Student: The target is a bacterial PIN-family toxin from a toxin-antitoxin system.

Its sequence is: MRVVVDTNVFISAGLKENSPPETAIHLVAANHLFLKSTITEQELFVTLDRPRLMPLIDPRFRDWLRELMATAELVNITERIAACRDVRDDKFLELAVNGRADLIVTGDRDLLALNPFRGISIVTPADFVQSGGR

The starting nanobody is: DVQLQASGGGSVQAGGSLRLSCVASQNISSMKLLGWYRQVPGSQRERVALIVNGIINYAGSVEGRFTISRDNAKNSIYLQMNNLKPEDSAVYYCRAYNYRTYWGQGTQVTVSS

Folding the sequences together gives this model.
Amino acid sequence: MRVVVDTNVFISAGLKENSPPETAIHLVAANHLFLKSTITEQELFVTLDRPRLMPLIDPRFRDWLRELMATAELVNITERIAACRDVRDDKFLELAVNGRADLIVTGDRDLLALNPFRGISIVTPADFVQSGGR
Amino acid sequence: DVQLQASGGGSVQAGGSLRLSCVASQNISSMKLLGWYRQVPGSQRERVALIVNGIINYAGSVEGRFTISRDNAKNSIYLQMNNLKPEDSAVYYCRAYNYRTYWGQGTQVTVSS
Repeated sequence: MRVVVDTNVFISAGLKENSPPETAIHLVAANHLFLKSTITEQELFVTLDRPRLMPLIDPRFRDWLRELMATAELVNITERIAACRDVRDDKFLELAVNGRADLIVTGDRDLLALNPFRGISIVTPADFVQSGGR
Repeated sequence: DVQLQASGGGSVQAGGSLRLSCVASQNISSMKLLGWYRQVPGSQRERVALIVNGIINYAGSVEGRFTISRDNAKNSIYLQMNNLKPEDSAVYYCRAYNYRTYWGQGTQVTVSS
């Protein structure tokens, strides 16, 4: 599957070992293809590099995530999407539509309320893990 | 550093069974990913079966025929392969991962028609 992962899922995975967010990103890495855009990748690493998060996240997780994102498919955004209550979340829908994603993994209630979006499934990390990462 | 020793490969006829074993030099209970991969010469190494934080995942081509398991007390990972087909012929590699990847040396599986 072609998968979009919300920034906050990656952050939560770094903050808590053996959590549904961490398990989800490892299942995607092992079985599926991560999609990224320039904007989503920038947001991820800007957020990870915030001083409040630096001491809370294992440097090995940060290094692994950089390697993982280097192998993700970079999607060129040609169609803009304006569907979220919080316009900052529209970038995940834009990535998913332009990248022909099968799935968005997020804990964001506003994104989840749009499920399914143009045939794209939107699920929580916990639901993704419960399905065995399918 | 973790060292992995794979064994249990061999030659069998189609429909046969084999059990692969992989013994780790250190405790595997903390590994985020344990699994089996296979490779045919000239191709990329492909996923066969994984355990990711206790969640088991199979490649579609082996689901229902192969079973991955672990024994933490023996630091071992197993792959039970039933109803083997000629297309299952490959070198099988075990993998352990905890932000670093460790590979076994591989064990050859050959399935004849």

Tutor: Every structure and binding outcome here is predicted by computation rather than measured.

Student: Numbering sequentially along each chain, the first round is Lys32Asp in the binder's CDR1. What happens?

Tutor: Lys32 forms a salt bridge with target Glu22 and rests against both it and His26. The mutation is predicted to weaken binding greatly, and no reliable bound arrangement emerges. Aspartate probably turns attraction to Glu22 into repulsion. The starting sequence remains the working design.

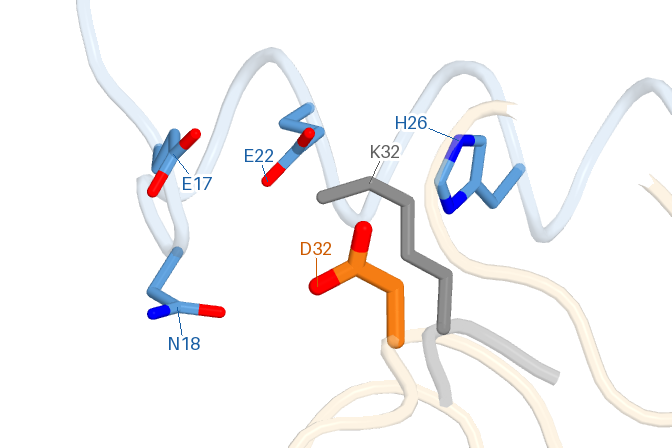
Lys32Asp near target Glu17, Glu22 and His26, with the old side chain gray, the new one orange and target residues blue. Here and below, any dashes link polar atoms that lie close in one sampled model; some don't hold up in repeat predictions, and the text doesn't count them.

Student: What about Asn53Gln/Ile55Val in CDR2?

Tutor: Asn53 hydrogen-bonds to target Glu22 and Thr23, while Ile55 touches target Val129 and Gly132. The pair is predicted to strengthen binding and enters the working design. Gln53 keeps those bonds and adds others to target Asn18 and the Thr23 backbone, plausibly through its longer reach. Val55 sits against target Leu27 and Gly132. This round alone cannot divide the credit.

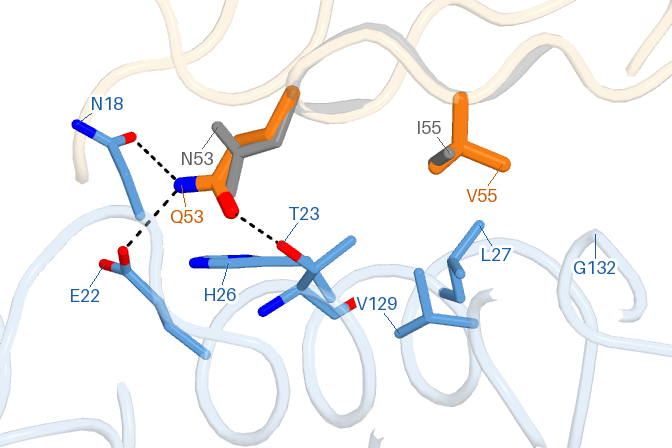
Asn53Gln/Ile55Val with target Asn18, Glu22, Thr23, Leu27, Val129 and Gly132.

Student: How does Lys32His fare?

Tutor: Lys32 still pairs with target Glu22 and leans on His26. Predicted binding is far weaker with histidine, and the binder cannot be placed with confidence. Histidine is shorter and mostly neutral, so like aspartate it probably fails to offer Glu22 a positive charge.

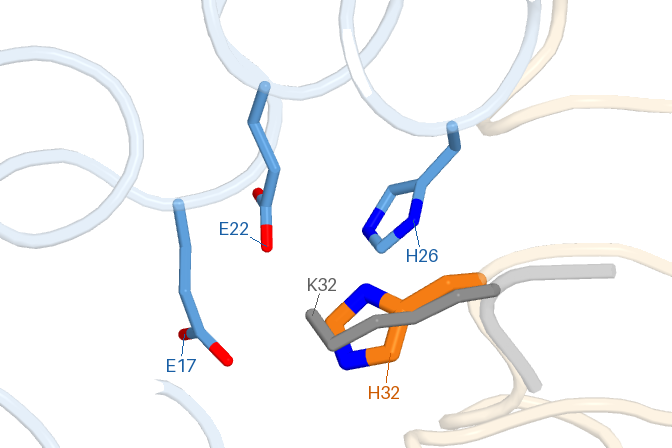
Lys32His beside target Glu17, Glu22 and His26.

Student: And Tyr99Lys, in CDR3?

Tutor: Tyr99 lies against Arg60, Phe61 and Trp64 on a target helix. Lysine is predicted to weaken binding sharply, leaving no trustworthy complex to inspect. A flexible, positive chain is probably a poor substitute for a ring beside aromatic residues and an arginine.

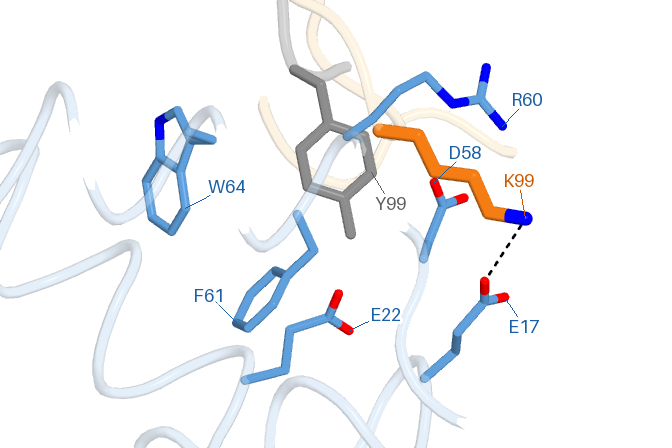
Tyr99Lys with target Arg60, Phe61 and Trp64.

Student: What does Val52Pro/Gln53Tyr do?

Tutor: Val52 touches target His26 and Leu27, and Gln53 bonds to target Asn18, Glu22 and Thr23. A large loss of binding is predicted, with no dependable placement. Proline may distort CDR2, or tyrosine may crowd the polar site, but their effects cannot be separated.

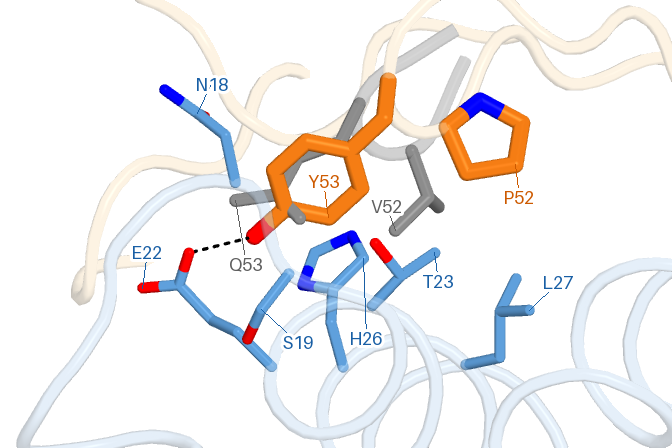
Val52Pro/Gln53Tyr near target Asn18, Glu22, Thr23, His26 and Leu27.

Student: What comes of Asn57Thr, also in CDR2?

Tutor: In the working design, Asn57 hydrogen-bonds to the backbone of target Gly132. Threonine is predicted to strengthen binding, so it is carried forward. It touches and hydrogen-bonds to target Asn31 instead, although binder Tyr97 loses its packing against target Trp64. A short side chain bearing a hydroxyl seems to suit the space beside Asn31.

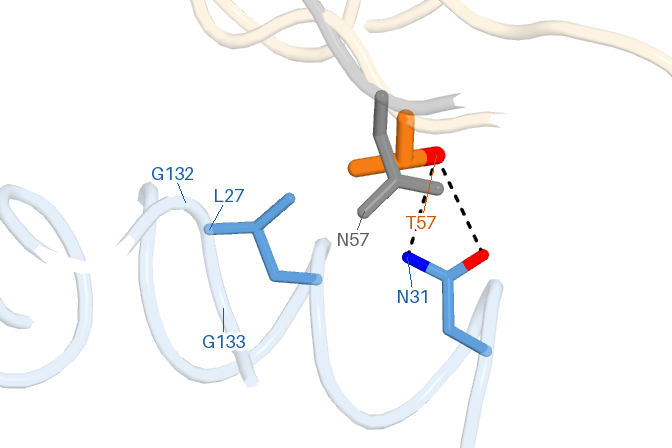
Asn57Thr with target Leu27, Asn31 and Gly132.

Student: And Val52Ile/Gln53Val?

Tutor: Val52 rests on target His26 and Leu27, next to Gln53's bonds with target Asn18, Glu22 and Thr23. Together the mutations are predicted to weaken binding severely. Ile52 keeps the same partners, whereas Val53 touches Asn18 and Thr23 without hydrogen bonds. Losing those bonds is the likelier cause, though isoleucine's extra bulk may contribute.

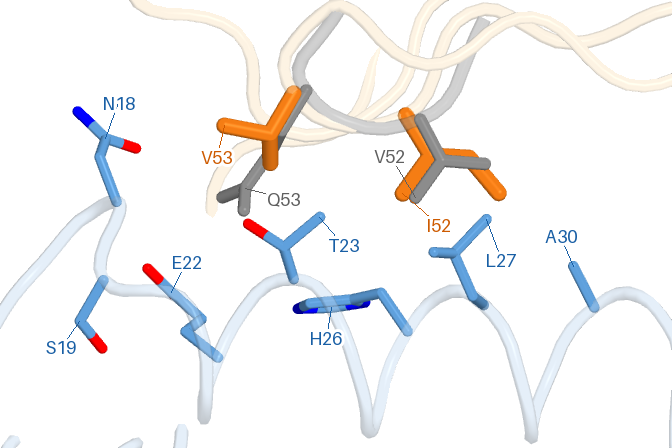
Val52Ile/Gln53Val among target Asn18, Glu22, Thr23, His26 and Leu27.

Student: What happens with Thr57Val?

Tutor: Thr57 both contacts and hydrogen-bonds to target Asn31. With valine, binding is predicted to weaken. The contact survives but the bond does not. Since valine has nearly the same shape, with a methyl replacing the hydroxyl, the comparison suggests that the hydroxyl matters.

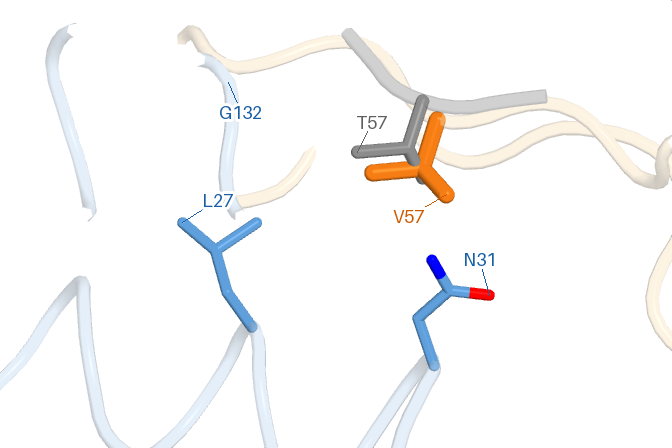
Thr57Val beside target Leu27, Asn31 and Gly132.

Student: How about Val52Glu/Val55Leu?

Tutor: Both valines touch target Leu27, with Val52 also meeting target His26 and Val55 meeting target Gly132. Modelled binding falls steeply, and no convincing complex forms. Burying a charge against Leu27 could be costly, but the larger leucine at binder position 55 might also fit poorly.

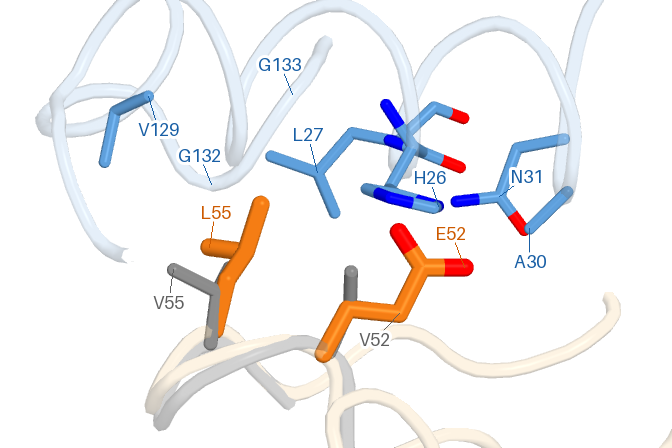
Val52Glu/Val55Leu laid onto the earlier design's pose, with target His26, Leu27, Val129 and Gly132.

Student: What does Tyr99Ser give?

Tutor: It removes the ring lying against target Arg60, Phe61 and Trp64, and is predicted to weaken binding greatly. Serine touches and hydrogen-bonds to Arg60 but reaches neither aromatic residue. Binder Tyr97 also loses its bond to target Trp64. The new polar contact apparently cannot make up for the lost surface.

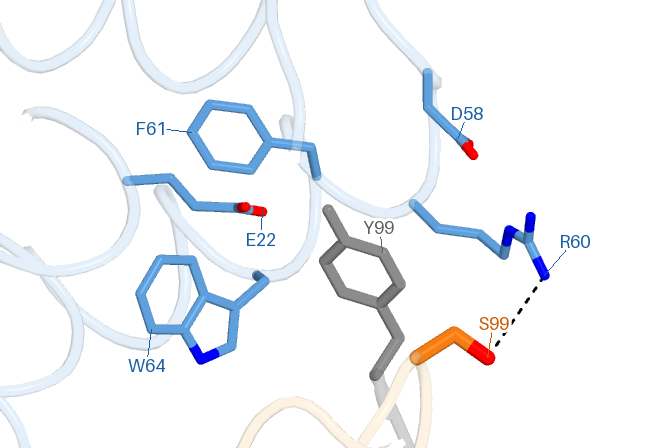
Tyr99Ser near target Arg60, Phe61 and Trp64.

Student: And Gln53His?

Tutor: Gln53 bonds to target Asn18, Glu22 and Thr23, including the Thr23 backbone. The prediction is weaker binding. Histidine retains the bonds to Asn18 and Glu22 but merely touches Thr23. Its rigid ring probably cannot satisfy all the partners that a flexible amide can.

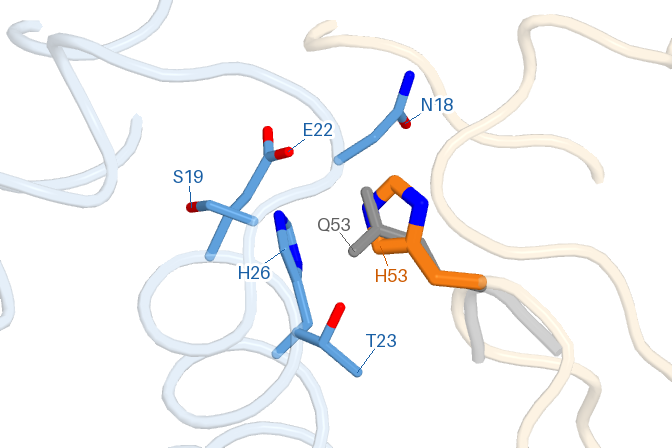
Gln53His with target Asn18, Glu22 and Thr23.

Student: How does Tyr99Leu compare with the working design?

Tutor: Tyr99 spans target Arg60, Phe61 and Trp64, and replacing it with leucine is predicted to weaken binding by a wide margin. Of those contacts, only Arg60 remains. Hydrophobicity alone seems insufficient without the ring's reach and flat face.

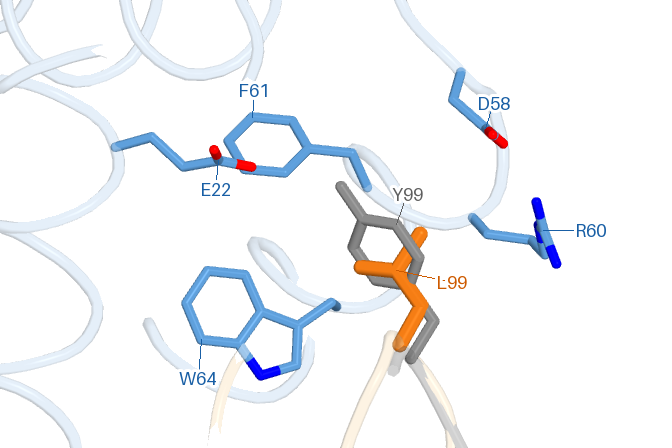
Tyr99Leu beside target Arg60, Phe61 and Trp64.

Student: What if position 53 reverts, with Gln53Asn?

Tutor: Glutamine reaches target Asn18, Glu22 and Thr23. Shortening it is predicted to weaken binding. Asparagine still bonds to Glu22 and Thr23 but misses Asn18 and the Thr23 backbone. Because binder Val55 stays in place, this isolates position 53 and supports the idea that glutamine's extra methylene helps.

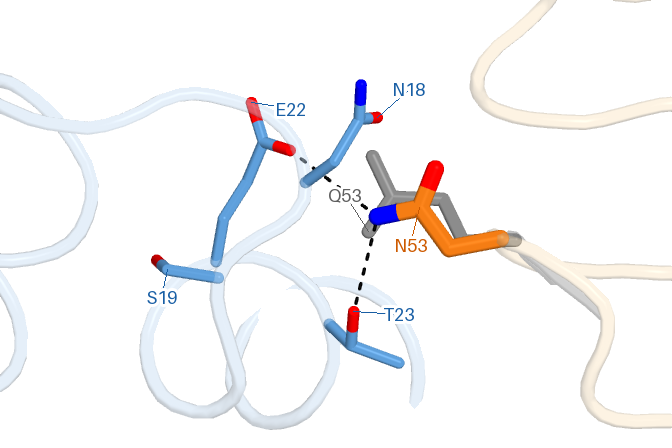
Gln53Asn near target Asn18, Glu22 and Thr23.

Student: What about Leu50Met/Tyr99Trp?

Tutor: Leu50 in CDR2 only grazes target Ala30 and Asn31, while Tyr99 covers target Arg60, Phe61 and Trp64. This pair is predicted to weaken binding. Met50 settles against Ala30, and Trp99 keeps Arg60 and Phe61 but loses Trp64. Elsewhere, binder Arg47 stops packing against target Asn31, and binder Gln53 and Tyr97 lose their bonds to the target's Thr23 backbone and Trp64, respectively. The interface may shift, though either mutation could be responsible.

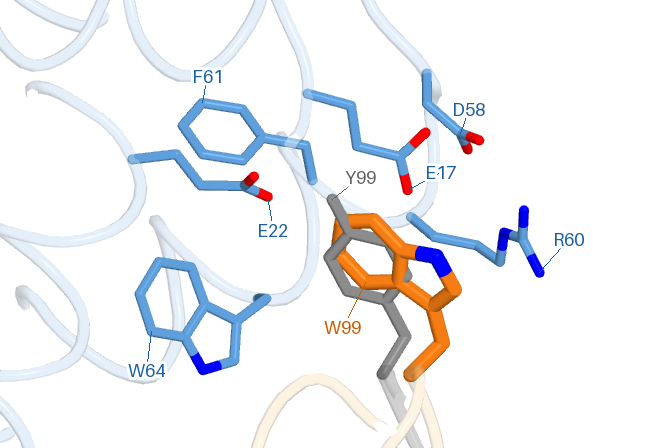
Tyr99Trp with target Arg60, Phe61 and Trp64.

Student: What happens with Tyr97Phe in CDR3?

Tutor: Tyr97 hydrogen-bonds to target Trp64. Removing its hydroxyl is predicted to strengthen binding greatly, and Phe97 joins the working design. Its ring lies against Trp64, while binder Tyr99 gains hydrogen bonds to target Glu22 and His26, and binder Lys32 gains packing against Glu22. The hydroxyl may have held the loop away from a closer fit.

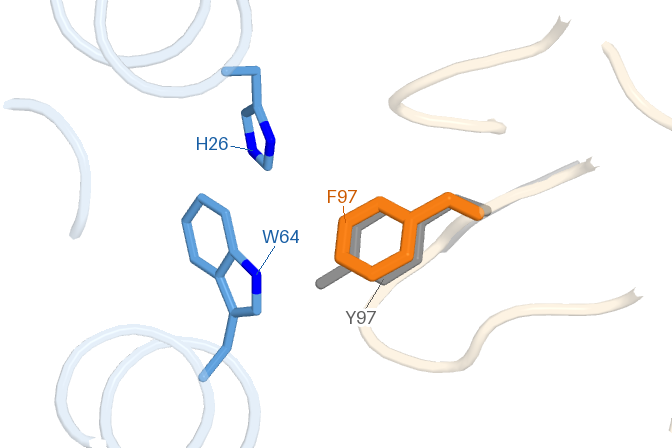
Tyr97Phe beside target His26 and Trp64.

Student: And Phe97Ser?

Tutor: Phe97 rests against target Trp64. Serine is predicted to weaken binding, so phenylalanine stays. Ser97 makes no persistent target contact, and binder Tyr99 loses its bonds to target Glu22 and His26, along with its packing against His26. The phenyl ring probably both covers Trp64 and helps position Tyr99.

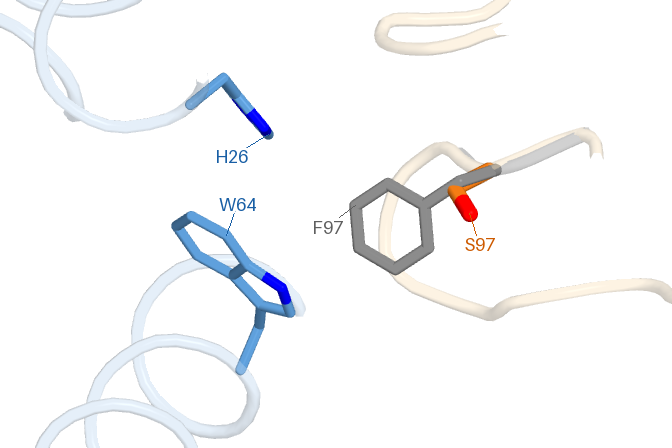
Phe97Ser near target His26 and Trp64.

Student: Which design comes out best overall?

Tutor: The one carrying Asn53Gln/Ile55Val/Asn57Thr/Tyr97Phe. It is predicted to bind far more strongly than the start, with a confidently modelled interface.

Its sequence is: DVQLQASGGGSVQAGGSLRLSCVASQNISSMKLLGWYRQVPGSQRERVALIVQGVITYAGSVEGRFTISRDNAKNSIYLQMNNLKPEDSAVYYCRAFNYRTYWGQGTQVTVSS

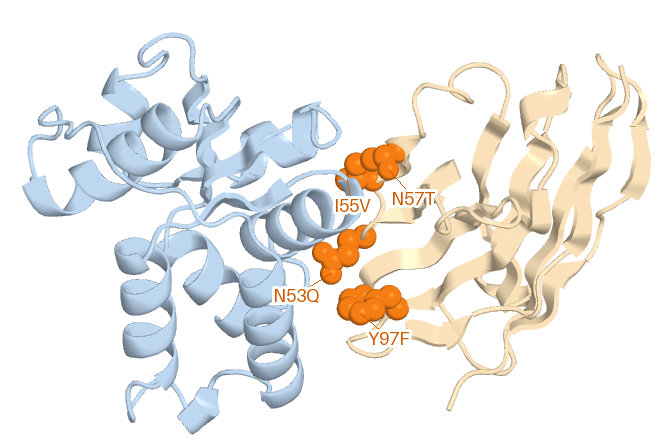
The whole final complex, with the target pale blue, the binder pale orange and side chains that differ from the start as orange spheres.

Student: So what does this target want from a binder?

Tutor: The predictions favor a long, positive side chain at binder position 32, where lysine ends up forming salt bridges with target Glu17 and Glu22. At 53 they favor glutamine, whose amide reaches target Asn18, Glu22 and Thr23. Threonine is preferred at 57, although its bond to target Asn31 is not among the final design's contacts, so that explanation is tentative.

In CDR3 they favor phenylalanine at 97 against target Trp64, and tyrosine at 99, which covers target Arg60, Phe61 and Trp64 while bonding to Glu22 and His26. The binder's valines at 52 and 55 supply compact nonpolar contacts around target Leu27, though neither is ever changed alone. Framework Arg47 bonds to target Asn31 and framework Glu63 pairs with target Arg134, but no round tests them.

The predictions argue against losing the charge at 32, giving up hydrogen bonds at 53, or putting a nonaromatic residue at 97 or 99. They also caution against keeping every hydrogen bond for its own sake, since at 97 a plain ring is expected to bind better than one bearing a hydroxyl.